Interviewer: The target is the crossover junction endodeoxyribonuclease RuvC from the Patescibacteria group, possibly a single domain of it: MKMISIDPGYERLGLAVISKDKGKKEELVFSECFKTSAKLPHNERLTLIGDRIKEVIKKYKPELLATEKLFFSGNQKTAMLVAEARGVILYAGSSSGLPIFEYTPNEVKIAITGYGRSEKRQMIDMVKKLIVVDCKKSSDDEFDAIAIGLTHFAIQR

The starting nanobody, numbered sequentially like the target, is: EVQLLESGGGEVQPGGSLRLSCAASGFTVDDYLMSWYRQAPGKQREWVSVINDSGDTDYAESVKGRFTISRDNAKNTLYLQMSSLRAEDTAVYYCARRNIYATEGGSFSWGQGTLVTVKP

Modelled complex:
């Protein structure tokens, strides 16, 4: 079974495709930190985000989408942009026929590290122990997306 | 053998209270991060509360101020005190141990669950 997991972002969006077969460990099929040109109009950047997600869905044919819930982020302009990108993520997944699963940051931290107060470094270290990742090519956003996907497999049976 | 046995579920009116218990065997509850999760029909399983080995607790936003996680190390039992219950709290509640070692069979060891129904 394959799934797509997405770490919401506007400037940088983490994507991962993870497979898990019965009796086997999770396997990373694809990961990417997707960026768009800051020279593009806002609506075109959102379009590219949505198109990239649909492209990955078409290529890998995942059976579900998992993403992170957007909680109170303060009143910064960046938070609004991330919320808009998250709307595009949900649309892209739902319009492609995928059931959507959402996890809070605390749910991800607890599932991955076992500690609700874990730091980013601790979470990245645990992801590397749980699944094979090309450490030289992977960004923090890719690790966040992978963590969301691993959380899905840890919690949902 | 590790076992987690939930109890204390049942039917309750809105605004009512219930106390869930999770009797543990094969390990000591204060050595592990212990959690409550819940799953309503047709919904994903979601986190409710956690208590770590130091006794620190945390709660999902939807239950803060209404639910209290605790443990009794002498009885090797985890509790969830639920108050001000609402219809959206209707779910099967699961006790979960966050596993430490790869040999322990995945990220969590789960109980069988206890059903909580909040009726209008």
């Amino acid at each position: 079974m394959k799934m797509i997991s997405i770490d919401p972002g506007y400037e940088r969006l983490g994507l991962a495709v993870i497979s898990k077969d019965k009796g086997k460990k999770e396997e990373l099929v694809f990961s990417e930190c997707f960026k768009t040109s800051a020279k593009l109009p806002h609506n075109e950047r959102l379009t590219l985000i949505g198109d990239r997600i649909k492209e990955v869905i078409k290529k890998y044919k995942p059976e579900l989408l998992a993403t992170e819930k957007l909680f109170f982020s303060g009143n910064q302009k960046t938070a609004m942009l991330v919320a808009e990108a998250r709307g595009v993520i949900l649309y892209a997944g739902s319009s492609s026929g995928l059931p959507i699963f959402e996890y809070t940051p605390n749910e991800v931290k607890i599932a991955i590290t076992g500690y609700g107060r874990s730091e980013k470094r601790q979470m990245i270290d645990m992801v590397k122990k749980l699944i094979v990742v090309d450490c030289k090519k992977s960004s923090d956003d890719e690790f966040d997306a992978i963590a969301i996907g691993l959380t899905h497999f840890a919690i949902q049976r | 053998e590790v076992q987690l046995l939930e109890s204390g579920g049942g039917e309750v009116q809105p605004g009512g209270s219930l106390r869930l218990s999770c009797a543990a065997s094969g390990f000591t509850v204060d050595d592990y991060l212990m959690s409550w999760y819940r799953q309503a029909p047709g919904k994903q399983r979601e986190w409710v509360s956690v208590i770590n080995d130091s006794g620190d607790t945390d709660y999902a936003e939807s239950v803060k101020g209404r639910f209290t996680i605790s443990r009794d190390n002498a009885k090797n039992t985890l509790y969830l005190q639920m108050s001000s219950l609402r219809a959206e709290d209707t779910a099967v509640y699961y006790c979960a141990r966050r596993n430490i070692y790869a040999t322990e069979g995945g990220s969590f060891s789960w109980g069988q669950g206890t059903l909580v129904t909040v009726k209008p």

Designer: Every structure and outcome here reflects a computed picture of the interface, not a laboratory measurement.

Interviewer: The first design changes the binder's CDR3 loop, with R to T at position 98 and F to S at position 108. How does it fare?

Designer: It scores far below the start. Originally, binder R98 hydrogen-bonds to the backbone of target A111 and I112, while binder F108 rests against target A111. With both replaced, the nanobody cannot be placed reliably, and the blame cannot be divided.

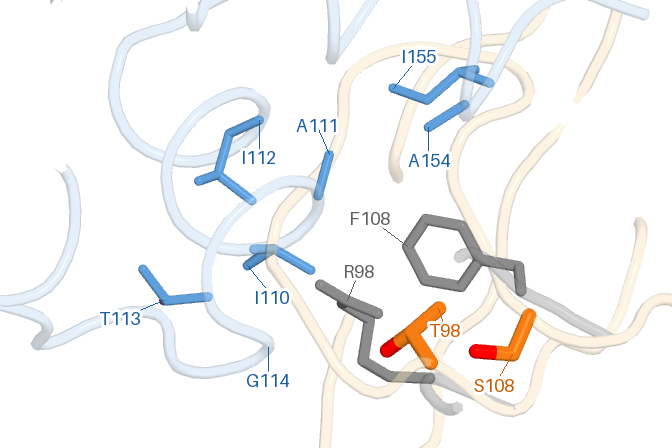
R to T at position 98 and F to S at position 108, overlaid on the earlier pose near target A111 and I112, with old side chains gray, new ones orange and target residues blue. Each close-up shows one of several predicted models, with close polar atoms joined by dashes; the description keeps to bonds found in a majority of the models.

Interviewer: What about D to T at position 58, in CDR2, with R to Q at position 98?

Designer: The modelled interaction gets much weaker than the start's. Binder D58 originally hydrogen-bonds to target N106, so both replacements disturb polar contacts. No dependable pose emerges to show what takes their place.

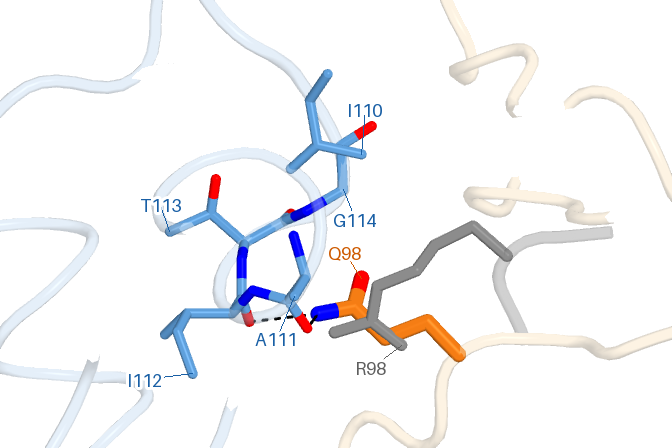
R to Q at position 98, beside target A111 and I112.

Interviewer: And V to I at position 50, in CDR2, with R to Y at position 98?

Designer: The pair is predicted to be harmless, without displacing the start. Binder I50 touches target I110 as valine does. Tyrosine loses the hydrogen bond to target A111 but keeps that to I112 and lies against T113 and G114, which may compensate.

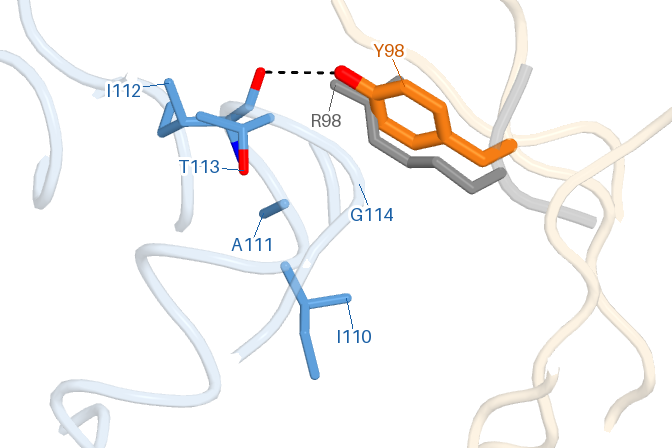
R to Y at position 98, with target I110 through G114.

Interviewer: What does R to P at position 98 do alone?

Designer: It is expected to reduce affinity relative to the start, and the pose becomes uncertain. Proline cannot donate arginine's hydrogen bonds to the target backbone, a likely cause.

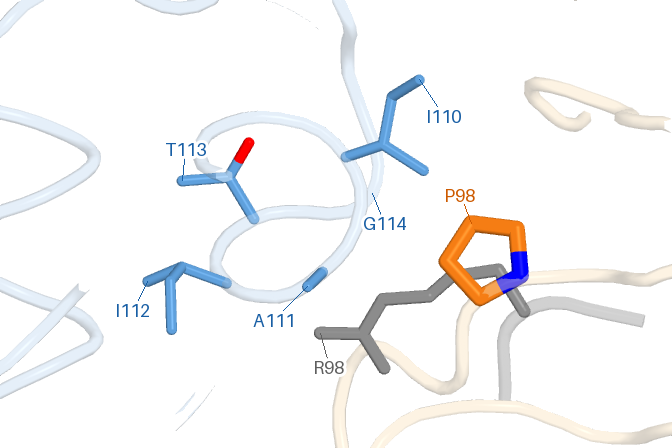
R to P at position 98, near target A111 and I112.

Interviewer: Suppose D to N at position 58 accompanies R to H at position 98.

Designer: That is predicted to impair binding severely against the start. Histidine may be too short to reach the target backbone, and asparagine removes a negative charge, but without a trustworthy pose neither explanation is secure.

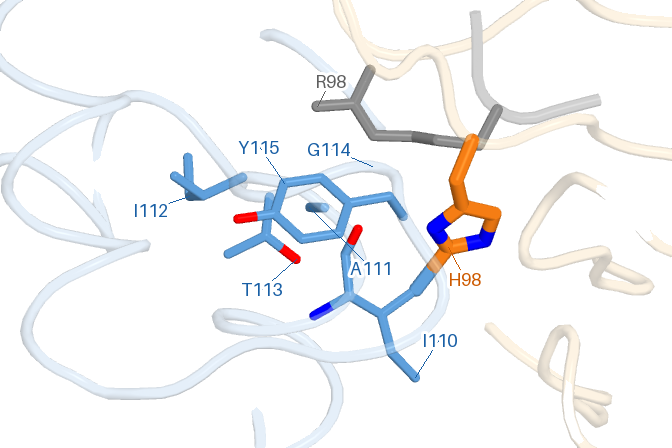
R to H at position 98, alongside target I110 through Y115.

Interviewer: In CDR1, how about L to F at position 33?

Designer: It scores about level with the start, which remains the best design so far. The ring keeps leucine's contact with target G114 and also reaches Y115, so an added contact need not bring a gain.

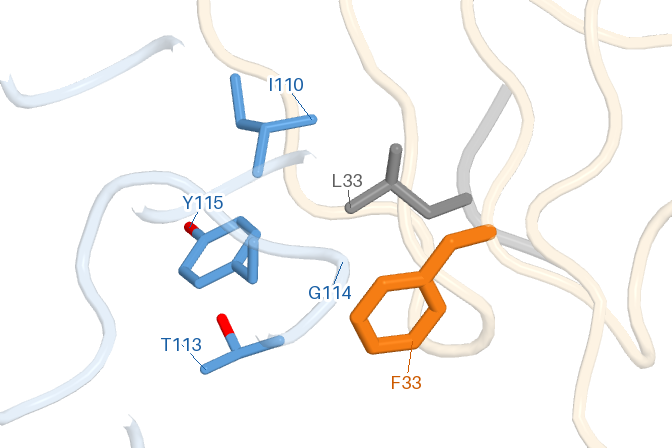
L to F at position 33, by target G114 and Y115.

Interviewer: What happens with F to W at position 108?

Designer: This design falls far below the start and has no reliable placement. Phenylalanine meets target A111 on a helix, where the larger tryptophan may fit poorly.

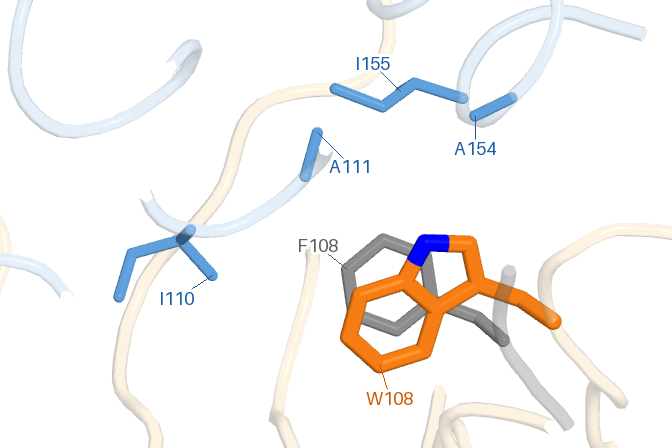
F to W at position 108, near target A111, A154 and I155.

Interviewer: And N to S at position 99 with F to L at position 108, both in CDR3?

Designer: Together they are predicted to be very harmful to the starting design. Binder N99 has no lasting target contact, whereas binder F108 touches target A111. I suspect the missing ring, but the pose is unresolved, and position 99 could influence loop shape.

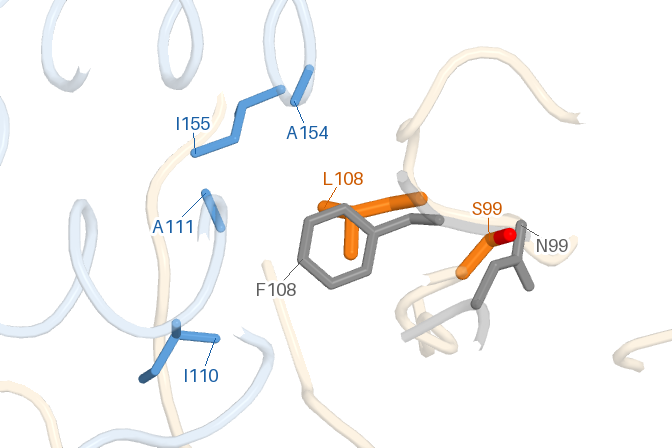
N to S at position 99 and F to L at position 108, with target A111 and A154.

Interviewer: Take S to G at position 35, in CDR1, with D to N at position 58.

Designer: Predicted affinity drops sharply from the start, with no clear pose. Binder S35 only grazes target I110, and binder D58 bonds to target N106. Glycine might loosen the fold, or the lost charge might matter.

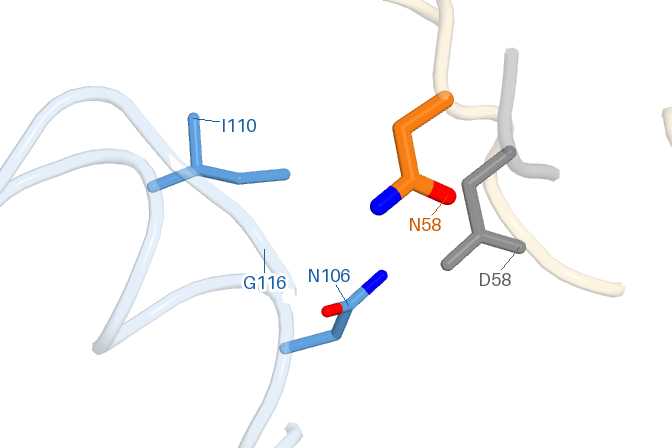
D to N at position 58, near target N106, I110 and G116.

Interviewer: What of R to D at position 98?

Designer: It is expected to reduce affinity greatly, so the start stays. The placement is uncertain, but a short, negative side chain is probably a poor partner for the backbone carbonyl oxygens of target A111 and I112, which suit arginine.

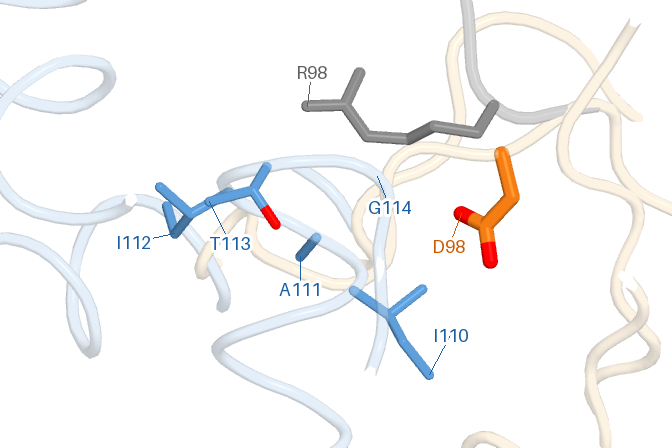
R to D at position 98, overlaid on the earlier pose beside target A111 and I112.

Interviewer: How does R to S at position 98 fare with G to L at position 106, also in CDR3?

Designer: The pair is predicted to improve binding and becomes the best design so far. Serine gives up arginine's hydrogen bonds, and the pose shifts. Where glycine makes no steady contact, leucine reaches target A111, I112, L130 and A154. Covering that hydrophobic patch plausibly outweighs the loss, though neither replacement is seen alone.

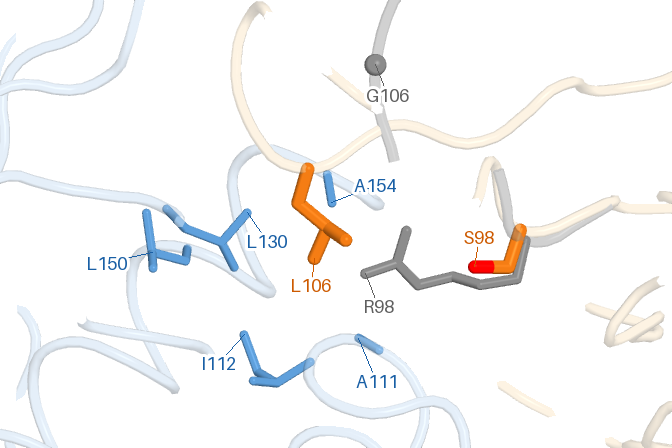
G to L at position 106 and R to S at position 98, with the old binder overlaid on the new pose near target I112, L130 and A154.

Interviewer: From there, what about L to T at position 106 and F to V at position 108?

Designer: The modelled interaction becomes far weaker, and no pose is convincing. Binder L106 and F108 both touch target A111 and A154 in the best design so far. Smaller, beta-branched side chains probably cover that surface poorly.

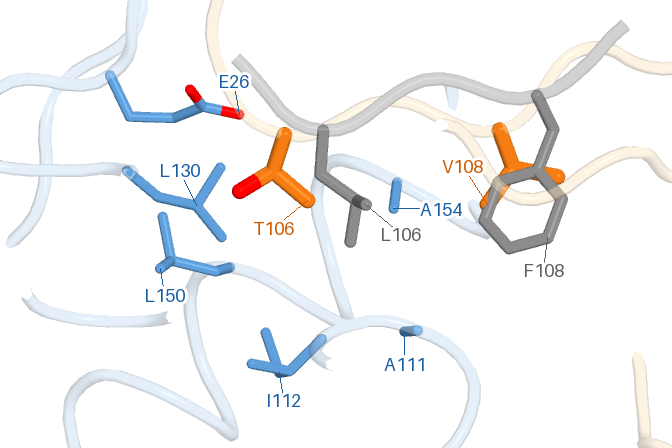
L to T at position 106 and F to V at position 108, by target A111, L130 and A154.

Interviewer: And D to F at position 53, in CDR2, with L to F at position 106?

Designer: Predicted binding is essentially unchanged, so neither is kept. Binder position 53 loses a faint contact with target Y115. Binder F106 retains leucine's contacts, adds target L150 and bonds through its backbone to target E26. Binder E104 gains target K20 and G23, while binder W47 loses target N106. The patch seems to accept either large hydrophobic residue.

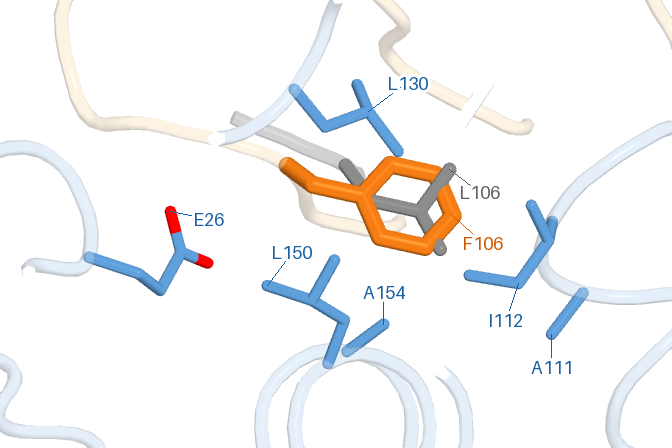
L to F at position 106, among target E26, I112, L130 and L150.

Interviewer: What about S to R at position 98, with T to P at position 103 in the same loop?

Designer: This is expected to enhance affinity greatly over the best design so far, and both carry forward. Arginine again bonds to the backbone of target A111 and I112 and touches T113, now with binder L106 present. Proline, like threonine, only brushes target K25. The contacts point toward arginine, but proline could help by stiffening the loop.

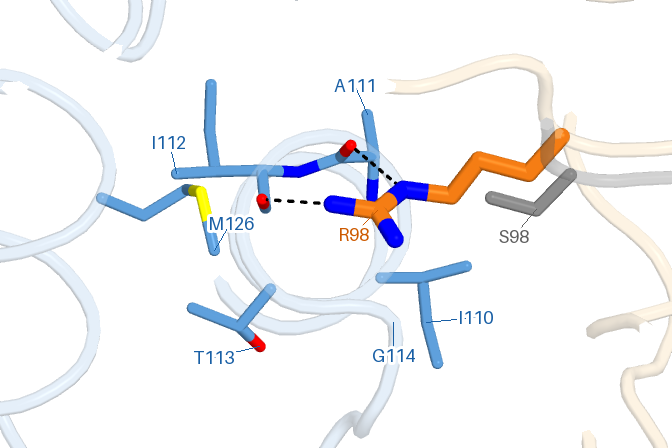
S to R at position 98, beside target A111, I112 and T113.

Interviewer: Then P to G at position 103 with F to I at position 108?

Designer: That scores below the best design so far. Isoleucine keeps target A154 but loses A111, although binder N52 gains target Y115. Glycine still skims target K25. Either reduced coverage or a more flexible loop could be responsible.

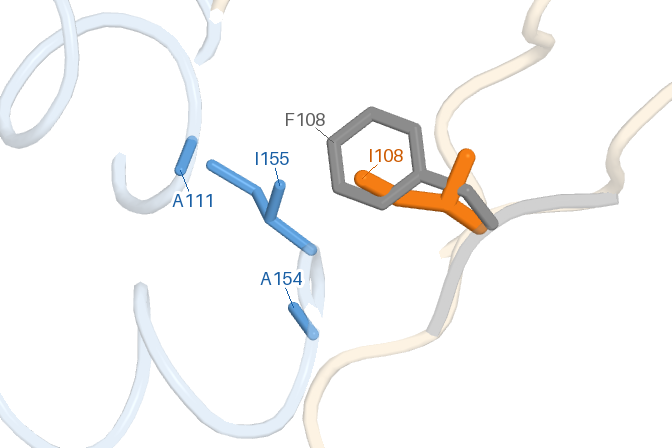
F to I at position 108, near target A111, A154 and I155.

Interviewer: How does F to W at position 108 do on the best design so far?

Designer: It is predicted to be harmful here too, so phenylalanine stays. Tryptophan touches target A154 but loses A111, suggesting that shape matters more than bulk.

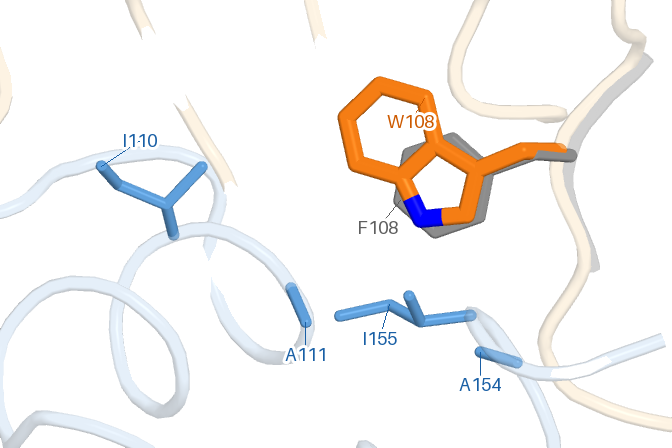
F to W at position 108, with target I110, A111 and A154.

Interviewer: And L to S at position 33?

Designer: The modelled interaction gets stronger, and serine is kept. It stays against target G114 and adds a hydrogen bond to its backbone, which leucine's side chain cannot make. A small hydroxyl group probably suits this loop. Binder L106 also gains contact with target L150.

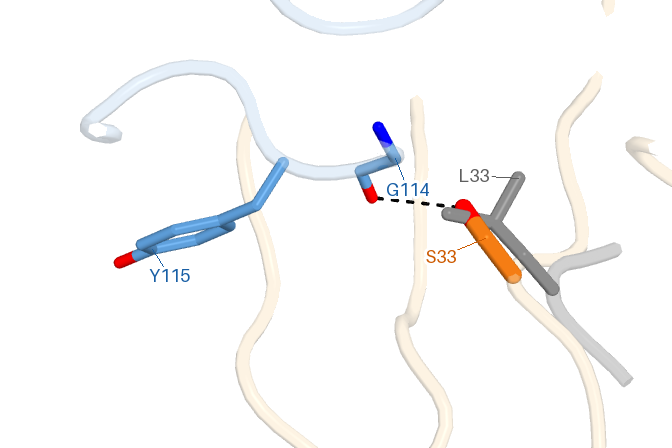
L to S at position 33, beside target G114 and Y115.

Interviewer: Which design is best overall?

Designer: The one carrying L to S at position 33, T to P at position 103 and G to L at position 106, with binder R98 restored. It scores far above the start, with a confidently predicted interface: EVQLLESGGGEVQPGGSLRLSCAASGFTVDDYSMSWYRQAPGKQREWVSVINDSGDTDYAESVKGRFTISRDNAKNTLYLQMSSLRAEDTAVYYCARRNIYAPEGLSFSWGQGTLVTVKP

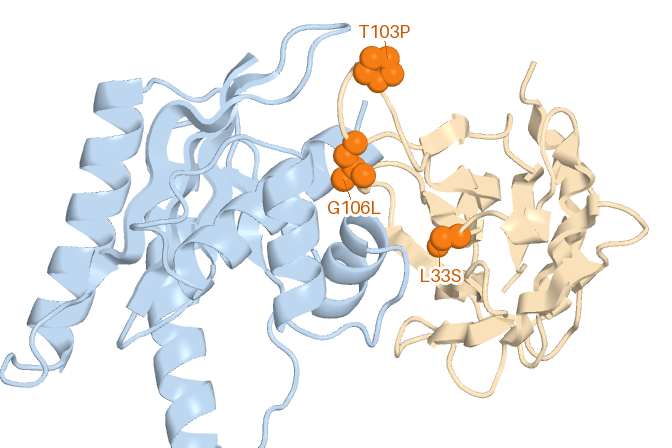
The whole final complex, with the target pale blue, the binder pale orange and side chains that differ from the start as orange spheres.

Interviewer: What does this target want from a binder?

Designer: The predictions favor hydrophobic cover on its helices and hydrogen bonds to the neighboring backbone. Binder position 106 suits leucine or phenylalanine against target L130, L150 and A154, and binder position 108 prefers phenylalanine against target A111 and A154. Arginine at binder position 98 reaches the backbone of target A111 and I112, with tyrosine apparently tolerated. Serine at binder position 33 bonds to target G114.

The binder's framework residues Y37, Q44, R45, W47 and W110 also meet the target, though no design varies them. Binder D58 ends in a salt bridge with target R117 and seems worth keeping, although it is never replaced alone. The predictions argue against aspartate or proline at position 98, against tryptophan at 108 and, from paired replacements only, against smaller side chains at 106 and 108.